# Mutating a nanobody against a NIPSNAP domain protein

The target is a NIPSNAP domain-containing protein from Pseudomonadota.

Target sequence: MIVEMRTYSLTPGSVSKWLRLYEEKGFPVHKEILGNLIGYFHTEIGDVNEVIHMWGYESFEDRQQRRAQLAKHADWQAFLADALPILQTQQIKILSCATFSPIR

Starting nanobody, numbered sequentially along the chain: QVQLVESGGGLVQAGGSLRLSCAASGRTFLIYAMGWFRQAQGKEREFVATINLIDGSTYYTNSVKGRFTISRDDATNTVYLQMNSLKPEDTAIYYCAASLSDLIPPGRRLRFMNYWGQGTQVTVSS

Predicted starting complex, target first:
């Protein structure tokens, strides 16, 4: 399993709006298509205008196929139309699991 | 790692045409979008055109719409910028860029580029 970690910086004060919008319009289709949500977090101390989420995939090819399917989905495109205006920066990391990790 | 190599820049008369190429190599399966940006002397780097590598959709800055066309070769990892009806105002260093993100806010395209080429000079004479 490989893990994709995404870190989003949002317009200041927008975390609650992002989480509400995502839960209502984005999460159902996101979860259905990607399938393996590891965790979805927002920063409590530090960079407080930030969300962090991690997804597991079987391979790079599995990730490519699922994210391509997601990108074409009308419900996802509708979510993005509402959400992208408050997204300021994005960092993406693709991780390999250590042998001792409880998630692997 | 993704490497980007531009080619096709040069000197051209106003009203003329040039075609820029950008060849991507390395872990190119990670790239969701590629595009062109330009920087005129003394100016900030600005967005010109992008292409989404998943669905083929394209976006252009207003000043180049109808004159520039971004495209890709489906058989290779190469993106092109066909520049027609060139104006002296198009004179700049043109940079190829690539994004790892499938989420690129329209007003922040420059900030969402992860890889950059070395740049190629385009000079449009009067």
């Amino acid at each position: 399993m490989i893990v994709e970690m995404r870190t989003y910086s949002l317009t200041p004060g927008s975390v609650s709006k992002w989480l509400r919008l995502y839960e209502e319009k984005g999460f159902p289709v996101h979860k259905e298509i990607l399938g393996n949500l590891i965790g979805y977090f927002h920063t409590e101390i530090g960079d407080v205008n930030e969300v962090i989420h991690m997804w597991g995939y079987e391979s790079f090819e599995d990730r490519q196929q699922r994210r391509a399917q997601l990108a074409k989905h009308a419900d996802w495109q509708a979510f993005l139309a509402d959400a992208l205006p408050i997204l300021q920066t994005q960092q993406i990391k693709i991780l390999s699991c250590a042998t001792f990790s409880p998630i692997r | 790692q993704v490497q980007l190599v531009e080619s096709g820049g040069g000197l051209v008369q106003a009203g003329g045409s040039l075609r820029l190429s950008c060849a991507a190599s390395g872990r190119t399966f990670l790239i969701y979008a590629m595009g062109w940006f330009r920087q005129a002397q003394g100016k900030e780097r600005e967005f010109v055109a992008t292409i989404n590598l998943i669905d083929g959709s394209t976006y252009y800055t207003n000043s180049v719409k109808g004159r520039f066309t971004i495209s890709r070769d489906d058989a290779t990892n190469t993106v092109y910028l066909q520049m027609n009806s060139l104006k002296p105002e198009d004179t700049a260093i043109y940079y190829c860029a690539a994004s790892l993100s499938d989420l690129i806010p329209p007003g922040r395209r420059l900030r969402f580029m992860n890889y950059w080429g070395q740049g190629t000079q385009v000079t449009v004479s009067s």

All structures and binding effects here are computed, with none measured in the lab.

## Round 1: I54V

I54V, in the binder's CDR2, is predicted to be tolerated, scoring about level with the starting design. Val54 rests against target Ala68 just as Ile54 does, so the extra carbon of isoleucine seems to add little. Binder Tyr32 also gains a hydrogen bond and packing with target Gln64, to no net benefit. The starting design remains the running best.

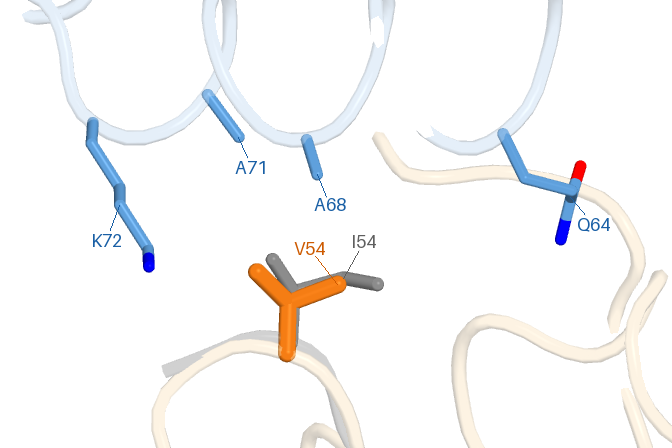
I54V, with the old side chain in gray, the new one in orange, and target Gln64, Ala68, Ala71 and Lys72 in blue. The close-ups each come from a single predicted structure, whose polar contacts are dashed; the discussion ignores those that don't recur across predictions.

## Round 2: D102N

With D102N in CDR3, predicted affinity decreases. Binder Asp102 forms salt bridges with target Arg6 and Arg67, whereas the variant has no reliable bound structure. Asparagine is nearly the same size but neutral, which suggests that the negative charge matters beside these arginines. Asp102 stays.

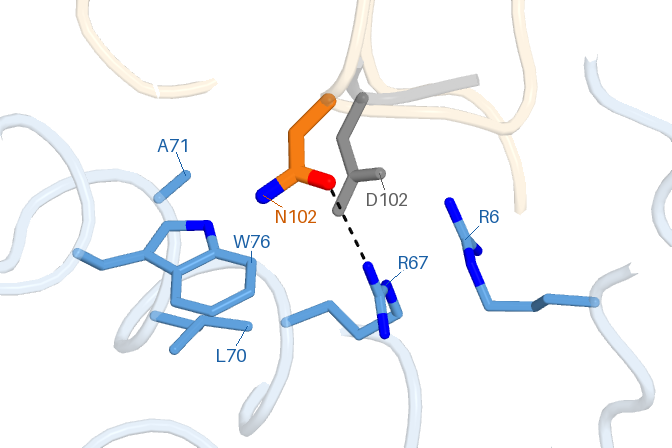
D102N, shown with target Arg6, Arg67 and Trp76.

## Round 3: Y32I

The CDR1 mutation Y32I scores below the running best and is dropped. Binder Tyr32 lies against Arg67 on a target helix, while the isoleucine variant cannot be placed with confidence. Isoleucine branches close to the backbone and may fit this spot awkwardly, though no modelled contact confirms that.

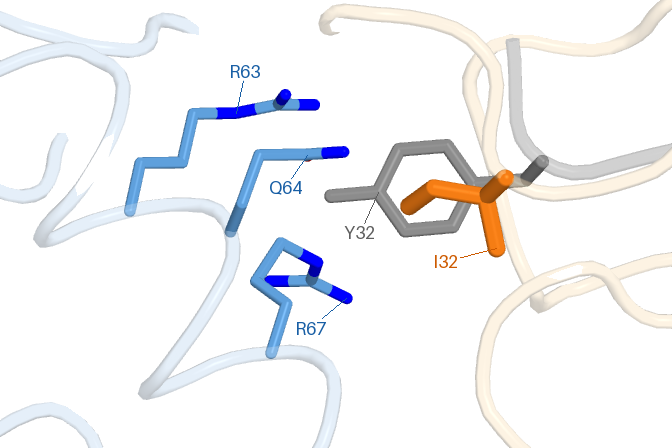
Y32I beside target Arg63, Gln64 and Arg67.

## Round 4: F112H

F112H, in CDR3, is predicted to be damaging, so Phe112 stays. The binder's phenyl ring covers target Leu87, Gln88, Thr89 and Gln90, where a loop runs into a strand. How the histidine variant sits is uncertain. One possibility is that a rigid, polar ring gives up some packing without finding a hydrogen bond in return.

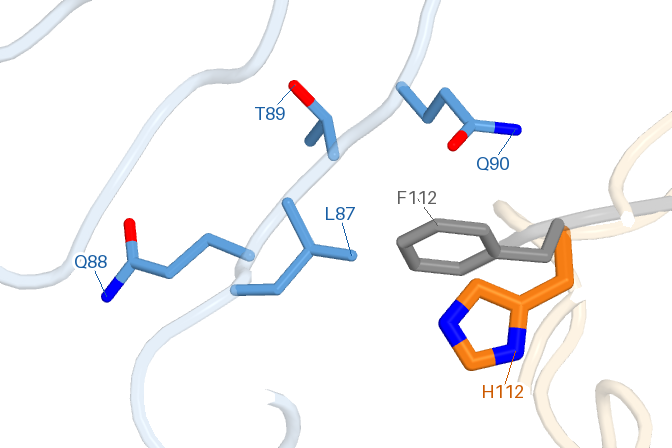
F112H laid onto the earlier design's pose, with target Leu87, Gln88, Thr89 and Gln90.

## Round 5: I31L, I54S and L100R

Combining I31L, I54S and L100R, one in each CDR, gives a design predicted to bind more weakly. In the running best, binder Ile31 has no consistent partner, Ile54 meets target Ala68, and Leu100 grazes target Arg63 and Ile92.

The variant has no dependable pose. Serine may give up the Ala68 packing, and arginine may be repelled by Arg63, but the effects cannot be separated. None of the mutations is kept.

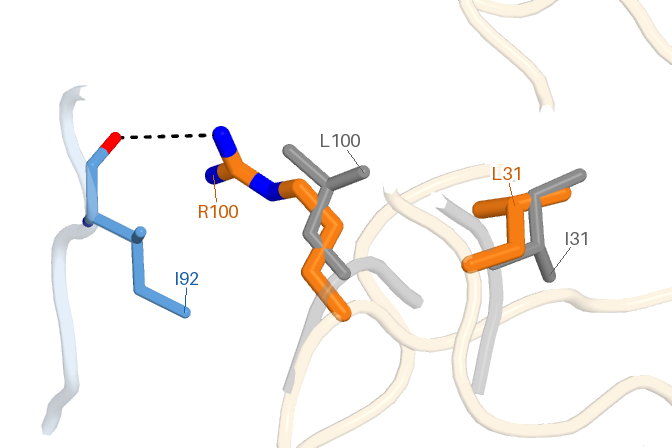
L100R and I31L, shown with target Ile92.

## Round 6: F112Y

Predicted affinity decreases with F112Y, and it is discarded. Tyrosine only adds a hydroxyl to the binder ring that lies along target Leu87 to Gln90, yet no convincing complex emerges. Taken with histidine, this hints that polar groups fixed on a ring are poorly positioned for this surface.

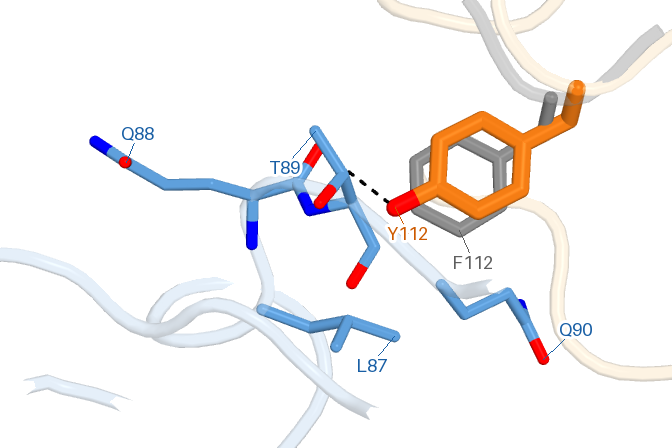
F112Y next to target Leu87, Gln88, Thr89 and Gln90.

## Round 7: D102L

D102L scores below the running best and is set aside. Leucine cannot replace the salt bridges from binder Asp102 to target Arg6 and Arg67, and the variant's placement is unresolved. A polar and a nonpolar neutral replacement have now both lost ground, strengthening the case for an acid here.

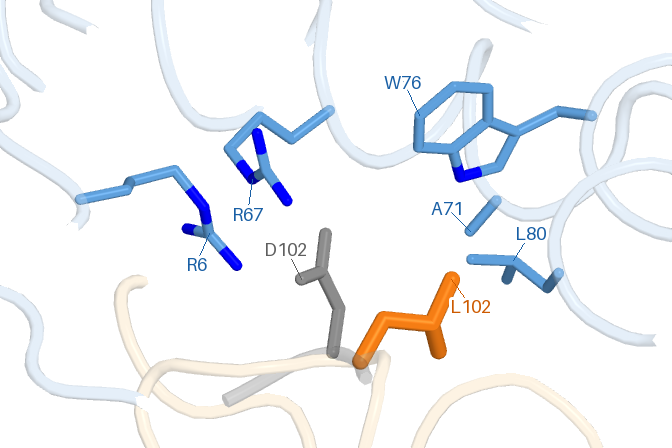
D102L among target Arg6, Arg67, Trp76 and Leu80.

## Round 8: L30G, S101L and L103I

Together, L30G, S101L and L103I are predicted to be damaging. Each alters an existing contact. Binder Leu30 touches target Phe60, Ser101 hydrogen-bonds to target Gln90, and Leu103 nestles among target Tyr8, Leu80, Leu84 and Leu87.

Glycine removes a side chain, leucine removes a hydroxyl, and isoleucine changes the shape offered to a hydrophobic patch. Without a trustworthy pose, any of them could be responsible. The starting design is still the running best.

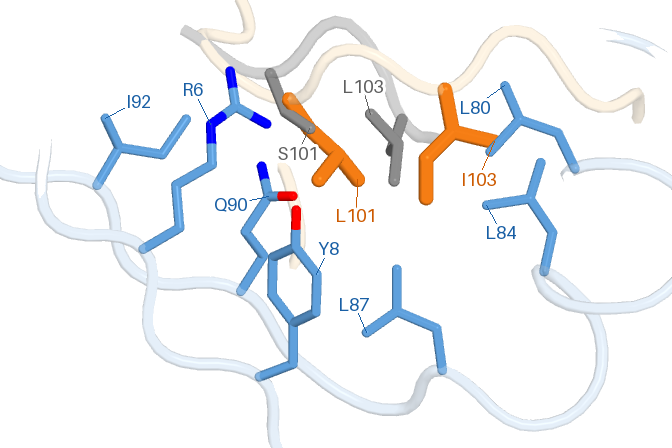
L103I and S101L laid onto the earlier design's pose, with target Tyr8, Leu80, Leu84, Leu87 and Gln90.

## Round 9: F29I

With F29I in CDR1, predicted affinity increases, making this the running best. Binder Phe29 packs against target Phe60 and has a backbone hydrogen bond to target Gln64. Ile29 instead lies against Glu61 and Gln64, and neighbouring binder Leu30 gains a backbone hydrogen bond to target Arg63. The smaller side chain may let CDR1 settle more comfortably along the helix.

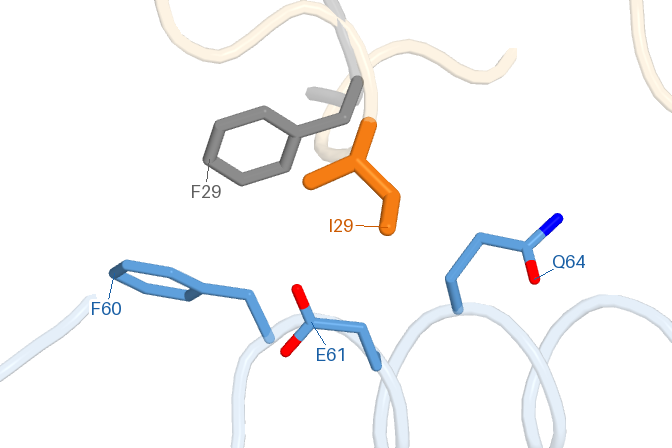
F29I with target Phe60, Glu61 and Gln64.

## Round 10: I29L, I54L, D55S and R108K

The design carrying I29L, I54L, D55S and R108K is predicted to bind more tightly, and all four pass into the running best. Binder Leu29 shifts from target Glu61 and Gln64 to Phe60. In CDR2, Leu54 trades packing on target Ala68 for a glancing touch along that helix, while Ser55 meets target Ala71, where Asp55 has no steady partner. In CDR3, Lys108 hydrogen-bonds to the backbone of target Leu87, replacing the arginine's contact with target Gln88.

Elsewhere, binder Tyr32 leaves target Arg67 and hydrogen-bonds to Arg63. Target Gln90 gains a hydrogen bond from binder Asp102 and packing from Leu103. Binder Arg27 loses contact with target Phe60, and binder Leu30 loses its backbone bond. With so much rearranged, no single mutation can take the credit.

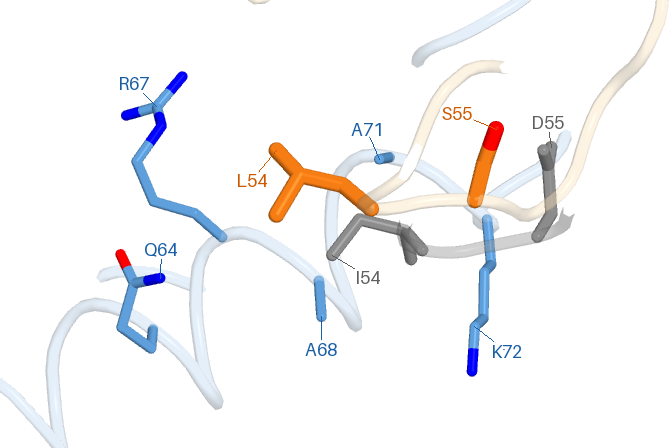
I54L and D55S beside target Arg67, Ala68, Ala71 and Lys72.

## Round 11: L29W, S55F, L100Y and P105W

The set L29W, S55F, L100Y and P105W scores far below the running best and is not kept. Beforehand, binder Leu29 contacts target Phe60, Ser55 contacts target Ala71, Leu100 brushes target Gln90 and Ile92, and Pro105 sits on target Leu84 and Leu87.

No credible pose is found afterwards. Four bulky aromatics may overcrowd the interface, and losing proline may also loosen CDR3.

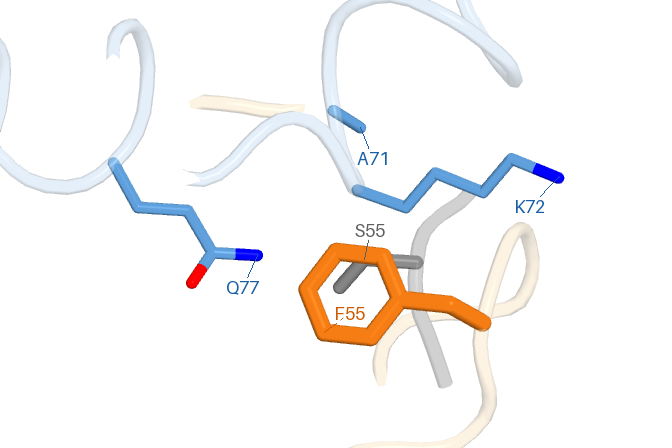
S55F near target Ala71, Lys72 and Gln77.

## Round 12: S101T, D102A and P106I

Predicted affinity decreases sharply with S101T, D102A and P106I, so the running best is unchanged. Binder Ser101 only skims target Gln90 at this stage, and binder Pro106 has no lasting contact. Asp102, however, pairs with target Arg6 and Arg67 and hydrogen-bonds to Gln90.

Losing the acid is the likeliest cause given the earlier single mutations. Still, the variant's pose is uncertain, and the other changes could disturb the loop.

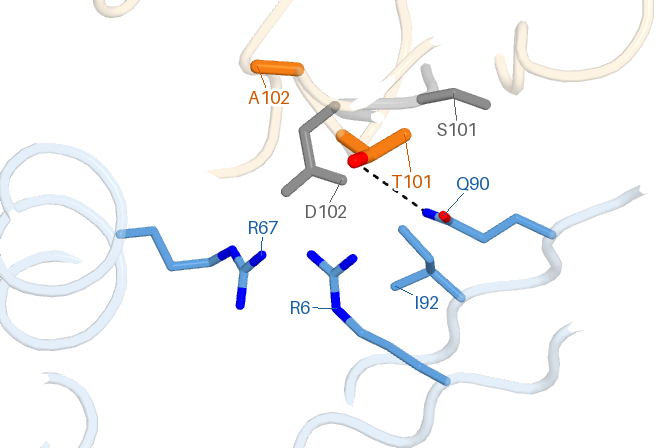
S101T and D102A with target Arg6, Arg67, Gln90 and Ile92.

## Round 13: L103F

The L103F variant is predicted to bind more weakly and is passed over. Binder Leu103 contacts target Tyr8, Leu80 and Gln90. Phe103 keeps the first two and reaches Leu84 and Leu87 in place of Gln90.

Binder Arg27 regains target Phe60, and binder Tyr32 picks up target Gln64 and Arg67. Meanwhile, binder Ser55 loses target Ala71, and Asp102 loses its hydrogen bond to target Gln90. The ring looks suited to the leucine patch, and these mixed changes do not clearly explain the result.

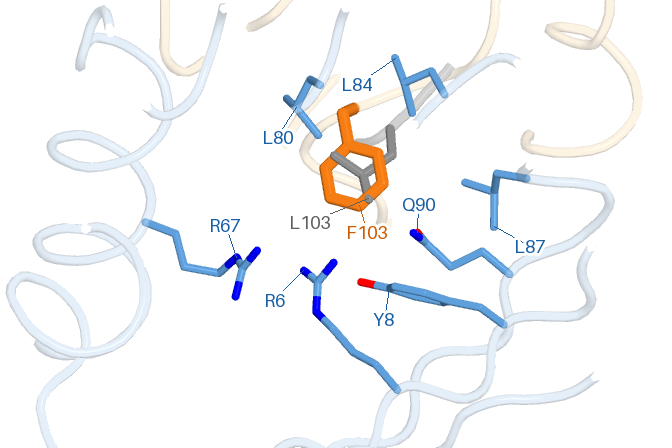
L103F among target Tyr8, Leu80, Leu84, Leu87 and Gln90.

## Round 14: Y32G

Y32G scores far above the running best and takes its place. Binder Tyr32 hydrogen-bonds to target Arg63 and packs against Arg63 and Ile92, whereas Gly32 makes no steady contact. Binder Leu29 adds target Glu61 and Gln64, and binder Ser101 recovers its hydrogen bond to target Gln90. In exchange, binder Asp102 loses its links to target Arg6 and Gln90, and Leu103 loses target Tyr8.

The contacts alone hardly account for so large a gain. Removing the side chain may give the loops room or backbone freedom to reseat. Isoleucine, tried in the starting design, would offer little of either.

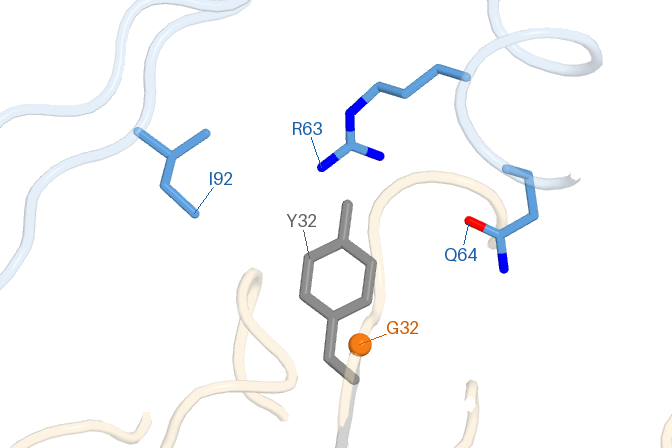
Y32G beside target Arg63, Gln64 and Ile92.

## Round 15: L30I, L103F and F112Q

The combination of L30I, L103F and F112Q is predicted to be advantageous and becomes the running best. Binder Ile30 keeps target Phe60 and adds Ile94. Phe103 retains the leucine's packing on target Leu80 and Leu84 and its backbone hydrogen bond to Gln90, and adds packing on Leu87 and Gln90.

Binder Gln112 gives up the ring's broad coverage, but lies against target Gln90 and hydrogen-bonds to its backbone. A flexible amide may reach a partner that histidine and tyrosine cannot. Binder Lys108 loses its bond to target Leu87.

Since L103F alone scores lower in round 13, it may depend on Gly32 or its companion mutations, or they may simply outweigh its cost.

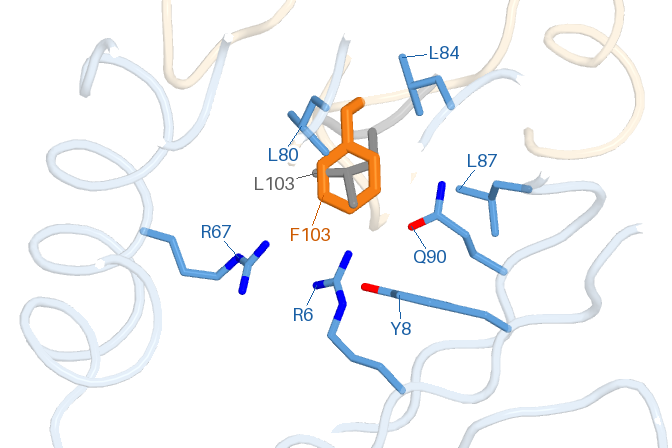
L103F shown with target Leu80, Leu84, Leu87 and Gln90.

## Round 16: S55T, F103W and R111N

With S55T, F103W and R111N, predicted affinity decreases, and the set is dropped. Binder Thr55 still meets target Ala71, and Trp103 keeps the phenylalanine's contacts while adding target Tyr8. Asn111 loses the arginine's faint touch on target Thr89, and binder Gln112 gains a hydrogen bond to target Gln90. The contacts offer no clear explanation, and they show that a busier interface need not score higher.

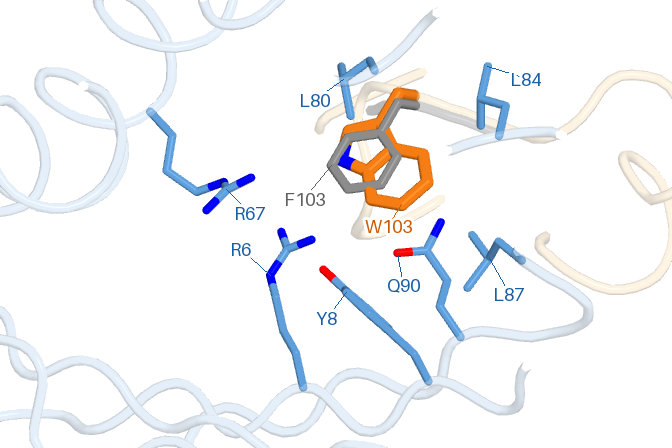
F103W among target Tyr8, Leu80, Leu84, Leu87 and Gln90.

## The resulting design

The overall best comes from round 15. It has a confidently modelled interface and is predicted to bind far more tightly than the start. It carries F29L, L30I, Y32G, I54L, D55S, L103F, R108K and F112Q.

Final sequence: QVQLVESGGGLVQAGGSLRLSCAASGRTLIIGAMGWFRQAQGKEREFVATINLLSGSTYYTNSVKGRFTISRDDATNTVYLQMNSLKPEDTAIYYCAASLSDFIPPGKRLRQMNYWGQGTQVTVSS

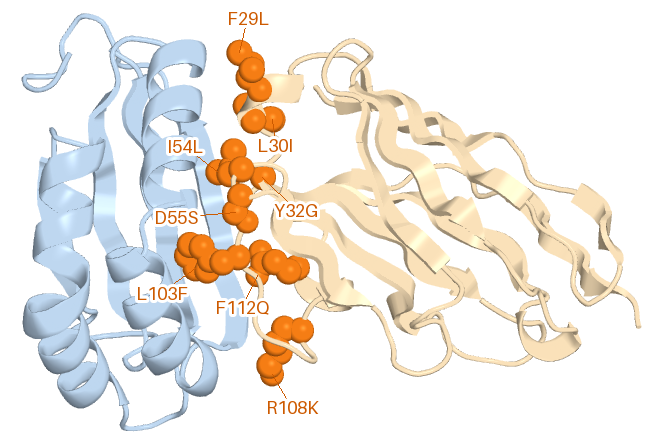
The whole final complex, with the target in pale blue, the binder in pale orange, and side chains that differ from the start as orange spheres.

## What this target wants from a binder

In CDR3, the predictions favor an acid at binder position 102, facing target Arg67. Nearby, they favor hydrophobic cover for target Leu80, Leu84 and Leu87, supplied by Pro105 and by leucine or, depending on context, phenylalanine at 103. Target Gln90 is a hub for hydrogen bonds from binder Ser101, Gln112 and the backbone at 103.

In CDR1, they favor medium aliphatic side chains at 29 and 30 around target Phe60, and glycine at 32, the largest predicted gain from a single mutation. In CDR2, Leu54 and Ser55 lie against the target helix at Arg67, Ala68 and Ala71, although their support comes only from a combined change.

The predictions argue against neutralizing binder position 102, placing isoleucine at 32, or using histidine or tyrosine at 112. Adding several large aromatics at once is also disfavored, as is the combination containing tryptophan at 103, though neither result isolates one residue.